Engineer: The surface our nanobody covers is a helix, the loop after it, and a nearby short helix and strand on a DUF3107 domain-containing protein from Actinomycetota.

The target sequence is: MEVRIGVQHSPRELSLETKESQDAVLQAFKDAGTGDGLLALSDDRGRSVVVPVEKVLYLEFSGDGARRVGFGES

The starting nanobody is: QVQLAESGGGLVQPGGSLRLSCSASGGLNNFLMVGWYRQAPGKQRELVASIMGPRLIGTNYADSVKGRFTISRDNVEKRVYLEMNNLKPEDTAVYYCNALRRGGDYWGQGTQVTVSS

Here is the predicted structure of the unmutated complex.
């Protein structure tokens, strides 16, 4: 599954491939919000992406590698 | 403490529509995410739809409701809605609003939705 992350004050999306489900990633966002405030996701190659939850504009999920144009207000 | 209130539940026939509303006692400012969850008797609570980001515009849906349900924010920005169309008996549940801030989240008391002929 591809996860695309819209970040406040960034002109580009972050993107990674994960084995986690949509529900698991959204739960990780909630856990980060109640915890240390850092959403940490790892891709299939072991790279990590860490984003402060307060900077996340949106999370977009794609299961088949199809790209979706996000709603980019900021 | 923030208090959430849900409204709009009720009894409806299959194929019908309902609109749920969630309000917060200080408005919806400063939330990271607002979500609608549901729990049917004997089942685990599940996320149905969420809206996130500083302006609450990033939306996500459970696969079971995509194309039928729409989460949105009121243009006066004090309420979050869940438009439920083409309702099915399996949508019968108590629906809860959840609002996430840094350091904690808040739940409403729930509103019953029953889809039955």
């Amino acid at each position: 599954m591809e996860v695309r992350i819209g970040v406040q004050h960034s002109p580009r999306e972050l993107s990674l491939e994960t084995k986690e489900s949509q529900d698991a990633v959204l739960q990780a966002f909630k856990d980060a919000g109640t915890g240390d405030g850092l959403l940490a996701l790892s891709d299939d190659r072991g790279r990590s992406v860490v984003v402060p939850v307060e900077k996340v504009l949106y999370l977009e999920f794609s299961g088949d590698g199809a790209r979706r144009v996000g709603f980019g207000e900021s | 403490q923030v208090q959430l209130a849900e409204s709009g539940g009720g009894l409806v026939q299959p194929g019908g529509s309902l609109r749920l509303s969630c309000s917060a006692s200080g408005g919806l400012n400063n939330f990271l995410m607002v979500g609608w969850y549901r729990q049917a008797p004997g089942k685990q609570r599940e996320l149905v739809a969420s809206i996130m980001g500083p302006r609450l515009i990033g939306t996500n849906y459970a696969d079971s409701v995509k194309g039928r349900f729409t989460i949105s924010r009121d243009n006066v920005e004090k309420r979050v809605y869940l438009e439920m169309n083409n309702l099915k008996p399996e949508d019968t549940a108590v629906y809860y609003c959840n609002a996430l801030r840094r350091g904690g989240d808040y739940w409403g008391q729930g509103t019953q939705v029953t889809v039955s002929s």

Analyst: Every structure and binding effect here comes from computation, not experiment. Numbering is sequential along each chain. Mutated residues belong to the binder, and those they touch belong to the target. The parent sequence is the best design so far.

Engineer: Met52 in CDR2 rests against Tyr58 and Leu59. Does tryptophan in place of Met52 cost us predicted binding?

Analyst: Yes, heavily, and no reliable complex emerges. The double ring is probably too bulky beside that strand.

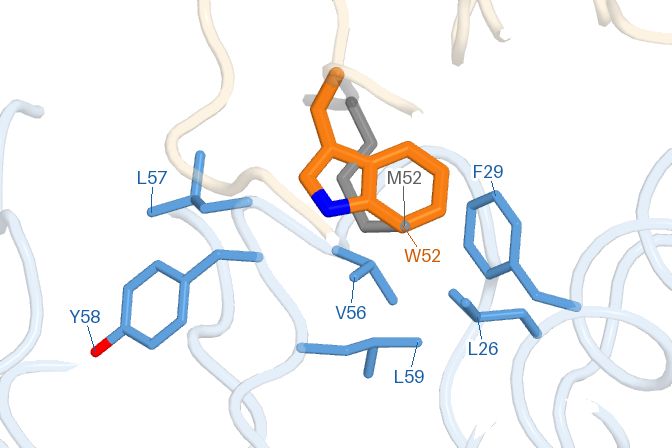
Tryptophan in place of Met52 is overlaid on the parent's pose near target Phe29, Tyr58 and Leu59, with the old side chain gray, the new orange and the target blue. The close-ups each come from a single predicted structure, whose polar contacts are dashed; the text counts only contacts that most of the models share.

Engineer: Gly53 grazes Val56 and Leu57, Pro54 touches Leu57, and Asp105 in CDR3 salt-bridges Lys30. Should I expect a boost from glutamate in place of Gly53, isoleucine in place of Pro54 and tyrosine in place of Asp105?

Analyst: No, expect a steep decline, with no trustworthy pose. Glutamate may crowd the strand and tyrosine cannot form the salt bridge, but the effects are inseparable.

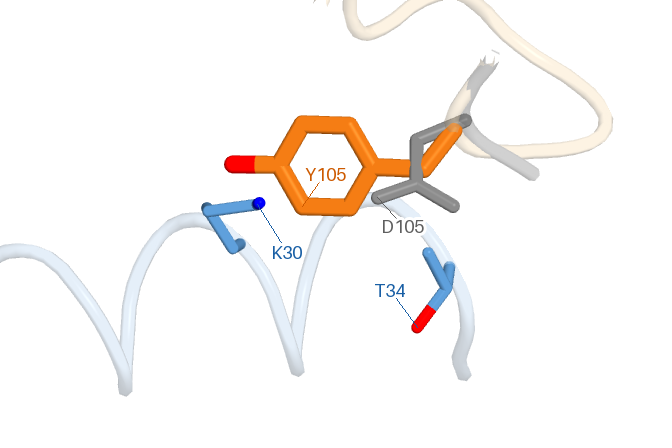
Tyrosine in place of Asp105 is overlaid on the parent's pose near target Lys30 and Thr34.

Engineer: Leu32 in CDR1 touches Phe29, Val53 and Glu54, while Arg102 hydrogen-bonds to the backbone of Gly33, Gly35 and Asp36. Do phenylalanine in place of Leu32, isoleucine in place of Met52 and serine in place of Arg102 make a stronger predicted partner?

Analyst: No, a far weaker one, without a dependable pose. Serine presumably lacks arginine's reach, though either hydrophobic swap could also misfit.

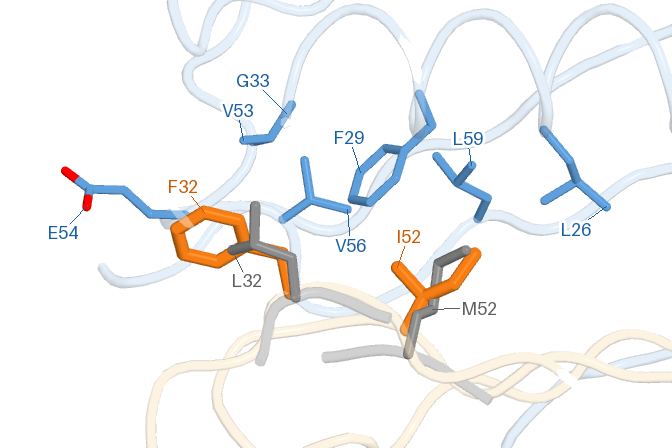
Isoleucine in place of Met52 and phenylalanine in place of Leu32 appear with target Phe29, Val53 and Leu59.

Engineer: Leu28 and Asn29 in CDR1 make no lasting contact, while Leu100 in CDR3 touches Phe29, Lys30 and Gly33. Is there a cost to phenylalanine in place of Leu28, serine in place of Asn29 and isoleucine in place of Leu100?

Analyst: No, predicted binding improves, and this becomes the parent sequence. Ile100 trades Phe29 for Thr34, and Arg102 gains a salt bridge to Glu54, although Asp105 loses its own. The CDR1 pair still makes no steady contact. CDR3 may sit better, but no single mutation earns the credit.

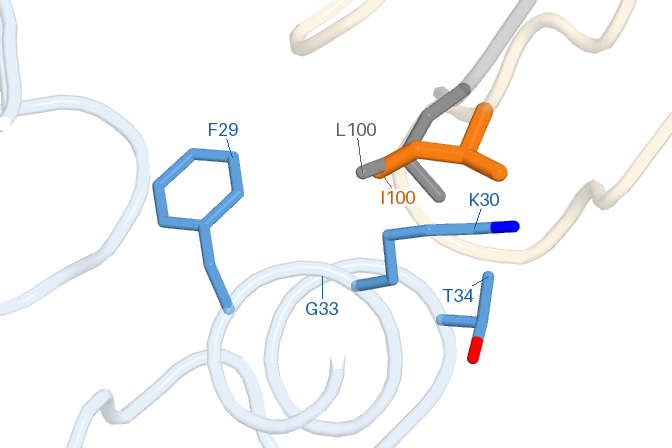
Isoleucine in place of Leu100 appears with target Phe29, Lys30, Gly33 and Thr34.

Engineer: Leu32, Ile100 and Arg102 all now touch Gly33. Should I expect a boost from arginine in place of Leu32, leucine in place of Ile100 and proline in place of Arg102?

Analyst: No, expect a sharp drop and no credible docking. Plausibly, charge suits the greasy Phe29 and Val53 patch poorly, and proline forfeits the Glu54 salt bridge.

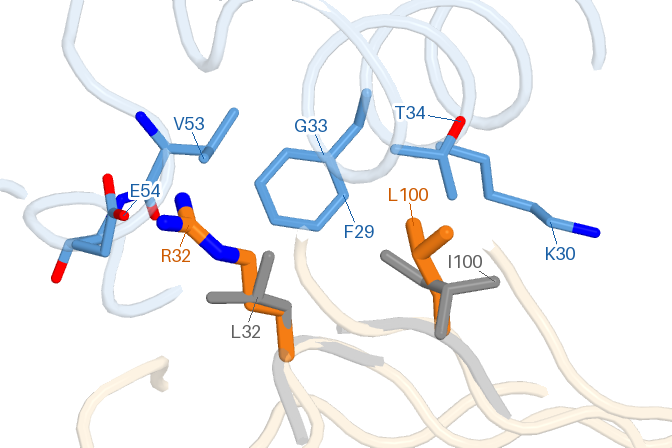
Arginine in place of Leu32 and leucine in place of Ile100 are overlaid on the parent's pose near target Phe29, Lys30 and Val53.

Engineer: Asn98 in CDR3 hydrogen-bonds to Lys30. Does aspartate in place of Asn98 give a stronger partner?

Analyst: No, a much weaker one is predicted, even though Asp98 and Asp105 both form salt bridges to Lys30. The contacts don't explain it; perhaps partly burying a charge costs more than pairing repays.

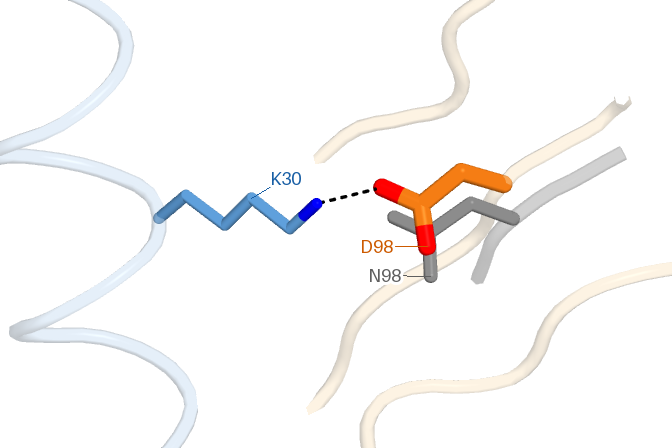
Aspartate in place of Asn98 appears with target Lys30.

Engineer: Met52 and Pro54 line the target's strand, and Asn98 holds Lys30. Do alanine in place of Met52, glycine in place of Pro54 and glutamine in place of Asn98 cost anything?

Analyst: Yes, predicted binding falls steeply and the placement becomes uncertain. Smaller side chains may strip packing, and glutamine may overreach Lys30.

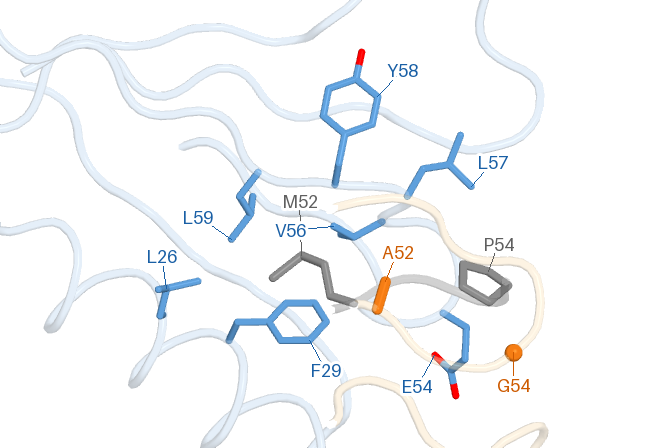
Alanine in place of Met52 and glycine in place of Pro54 are overlaid on the parent's pose near target Leu57, Tyr58 and Leu59.

Engineer: Ile100 lies against Gly33 and Thr34, Arg101 skims them, and Arg102 pairs with Glu54. Should I expect a boost from leucine in place of Ile100, leucine in place of Arg101 and proline in place of Arg102?

Analyst: No, expect a large decline, with no settled pose. Both designs containing Pro102 fare badly, making it a suspect, though it is never isolated.

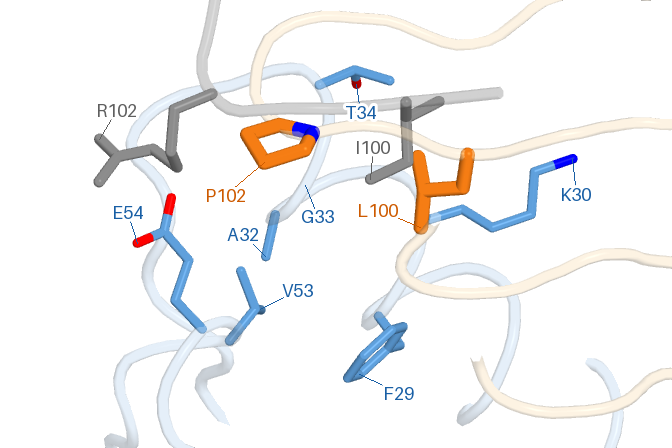
Proline in place of Arg102 and leucine in place of Ile100 appear with target Lys30, Gly33 and Glu54.

Engineer: Met33 in CDR1 touches Leu26, Phe29 and Lys30, while Arg101 and Asp105 just brush Thr34. Do glutamine in place of Met33, lysine in place of Arg101 and alanine in place of Asp105 make a stronger partner?

Analyst: No, a far weaker one is predicted, with no convincing complex. A polar amide against that nonpolar helix face is one possible cause.

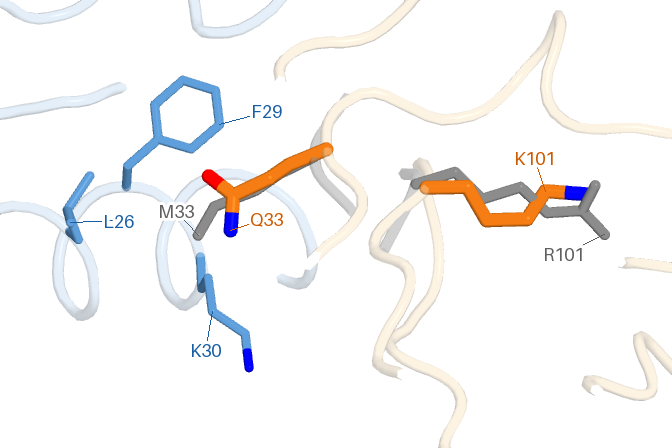
Glutamine in place of Met33 and lysine in place of Arg101 are overlaid on the parent's pose near target Leu26, Phe29 and Lys30.

Engineer: At that same helix contact, does phenylalanine in place of Met33 cost us anything?

Analyst: No, it gains predicted binding and joins the parent sequence. Phe33 keeps Phe29 and Lys30 but lets go of Leu26, and Met52 now reaches Phe29. A rigid ring probably packs well along the lysine's hydrocarbon stem.

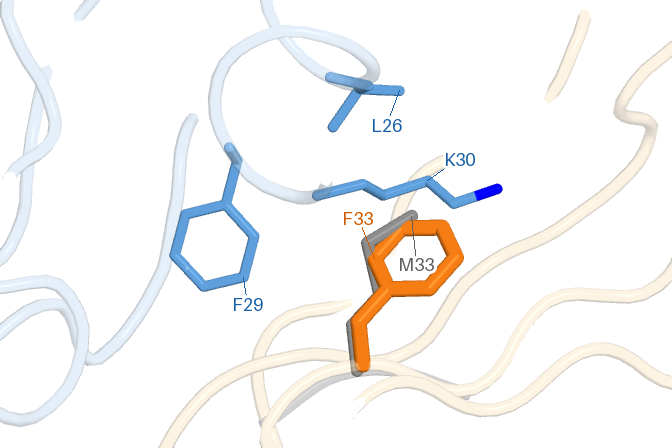
Phenylalanine in place of Met33 appears with target Leu26, Phe29 and Lys30.

Engineer: Leu32 covers Phe29, Val53 and Glu54, Ile100 lies along Lys30, and Gly103 makes a backbone hydrogen bond with Thr34. Should I expect a boost from threonine in place of Leu32, methionine in place of Ile100 and glutamine in place of Gly103?

Analyst: No, expect a decline. Met100 adds Phe29 and Asp105 regains its salt bridge, but Thr32 scarcely reaches its patch and Gln103 loses steady contact. Those losses probably outweigh the gains.

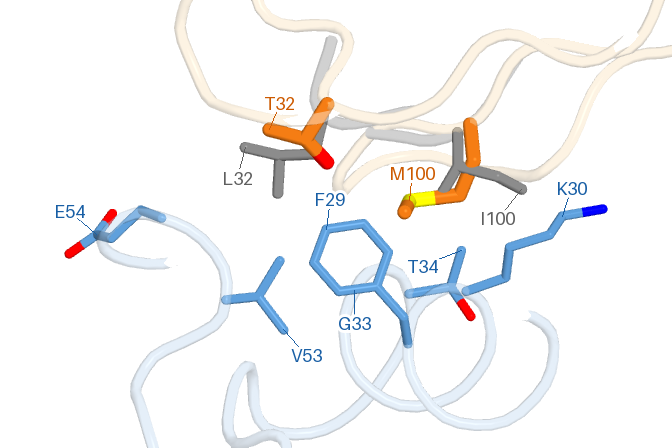
Methionine in place of Ile100 and threonine in place of Leu32 appear with target Phe29, Lys30 and Val53.

Engineer: In CDR2, Pro54 touches Glu54 and Leu57, and Arg55 has no stable contact. Do valine in place of Pro54 and phenylalanine in place of Arg55, with leucine in place of Ile100 beside Lys30, make a stronger partner?

Analyst: Yes, a stronger one is predicted, and all three enter the parent sequence. Val54 makes a backbone hydrogen bond with Val56, likely using the amide hydrogen that proline lacks. Phe55 settles against Gln8 and Leu57, while Leu100 keeps isoleucine's contacts. That points to CDR2, without separating its two mutations.

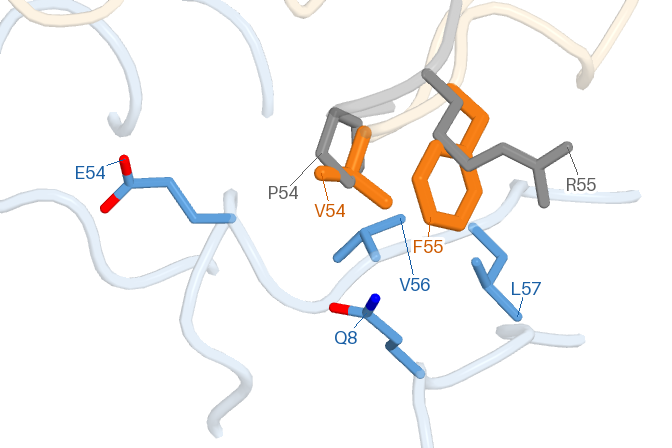
Valine in place of Pro54 and phenylalanine in place of Arg55 appear with target Gln8, Glu54, Val56 and Leu57.

Engineer: Val54 also leans on the target's Glu54. Does isoleucine in place of Val54 cost anything?

Analyst: No, predicted binding holds about level, so valine stays. Ile54 keeps the backbone bond and adds Gln8 and Leu57, but Phe55 loses Gln8 and Leu32 loses Glu54. The extra carbon seems merely to redistribute packing.

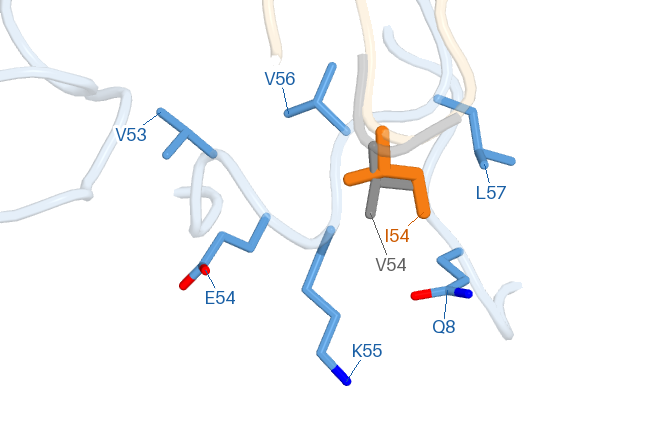
Isoleucine in place of Val54 appears with target Gln8, Glu54, Val56 and Leu57.

Engineer: Gly104 in CDR3 only grazes Thr34. Should I expect a boost from proline in place of Gly104?

Analyst: No, expect a decline. The contact is unchanged and explains nothing; proline may constrain the loop awkwardly.

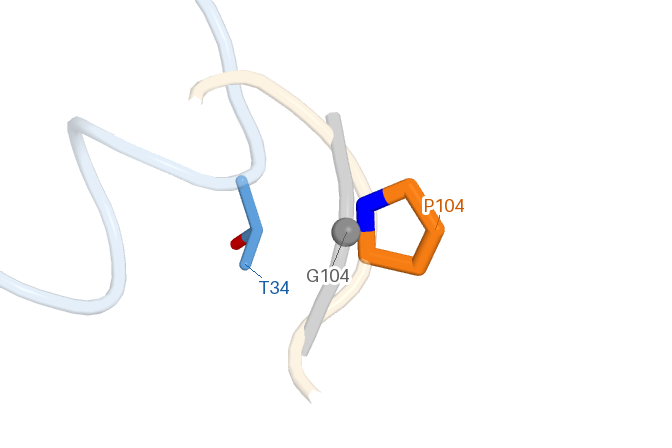
Proline in place of Gly104 appears with target Thr34.

Engineer: Arg102 bonds to the Gly33 and Gly35 backbone and pairs with Glu54. Does phenylalanine in place of Arg102 give a stronger partner?

Analyst: No, a weaker one is predicted. The ring meets Val53 and Glu54, but arginine's polar bonds vanish, as does Gly103's bond to Gly33. Packing apparently cannot replace them.

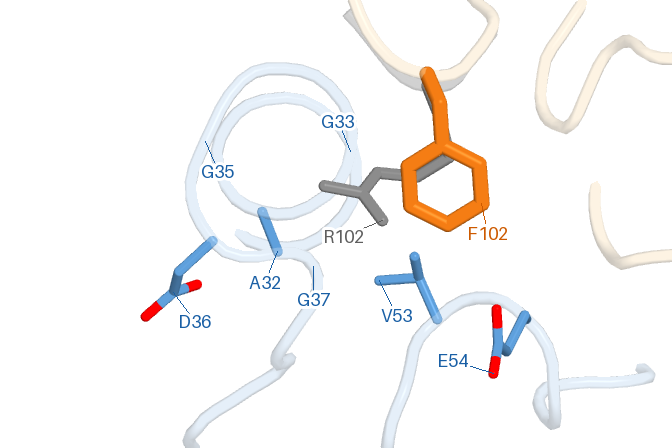
Phenylalanine in place of Arg102 appears with target Gly33, Gly35, Val53 and Glu54.

Engineer: Back at the light Thr34 contact, does alanine in place of Gly104 cost anything?

Analyst: No, predicted binding is about the same, and glycine stays. Ala104 still just brushes Thr34, while binder Asp63 comes near the like-charged target Asp64. A methyl seems tolerable, suggesting proline's problem is its ring.

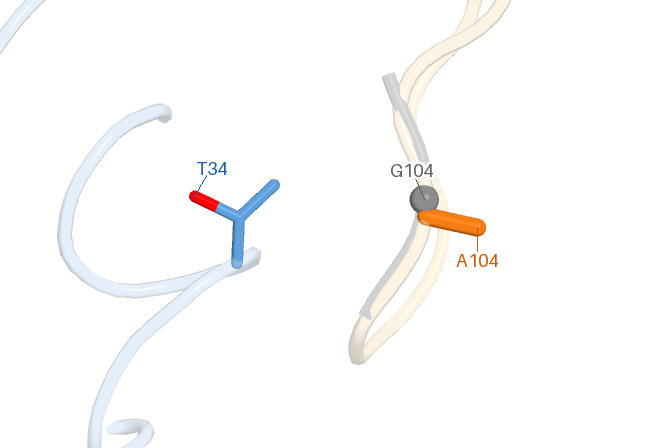
Alanine in place of Gly104 appears with target Thr34.

Engineer: Asn98 still hydrogen-bonds to Lys30. Should I expect a boost from threonine in place of Asn98?

Analyst: No, expect a large decline. Thr98 keeps that bond, but framework Tyr37 loses its own to Lys30, and nearby packing shifts. Taken with aspartate, this suggests the site needs asparagine's particular shape and neutral amide.

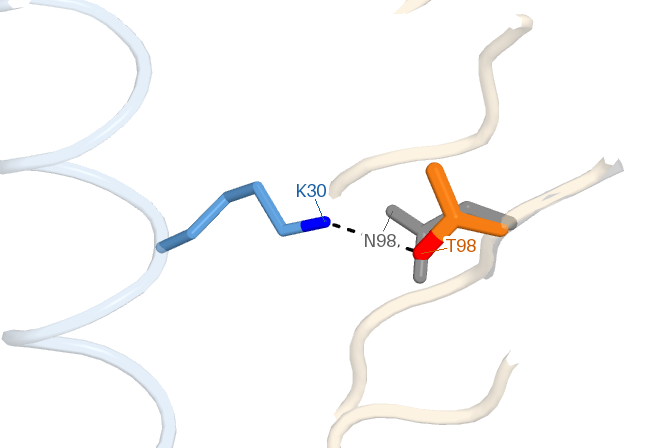
Threonine in place of Asn98 appears with target Lys30.

Engineer: Which design comes out best overall?

Analyst: The one carrying Phe28, Ser29, Phe33, Val54 and Phe55, with Leu100 restored. Its predicted binding is far better than the start's, with a confidently modelled interface.

Its sequence is: QVQLAESGGGLVQPGGSLRLSCSASGGFSNFLFVGWYRQAPGKQRELVASIMGVFLIGTNYADSVKGRFTISRDNVEKRVYLEMNNLKPEDTAVYYCNALRRGGDYWGQGTQVTVSS

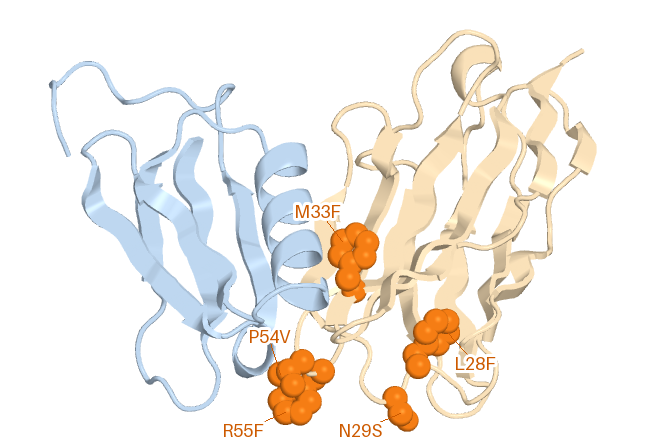
The final complex shows the target pale blue, the binder pale orange and side chains differing from the start as orange spheres.

Engineer: What does this target want from a binder?

Analyst: The predictions favor surrounding its Lys30 with neutral hydrogen-bond partners, Tyr37 and Asn98, and hydrophobic packing from Phe33 and Leu100. They favor medium-sized hydrophobes, Leu32 and Met52, against its Phe29, and Arg102 linking its loop backbone to Glu54. Along its strand, they favor valine or isoleucine at binder position 54, bonding to Val56, with Phe55 over Leu57. Framework Leu47, Asn60 and Tyr61, never varied, complete the interface.

They disfavor tryptophan at binder position 52, replacing Asn98 or Arg102, proline at 104 and, less certainly, polar side chains at 32 and 33. An added salt bridge alone does not promise better predicted binding.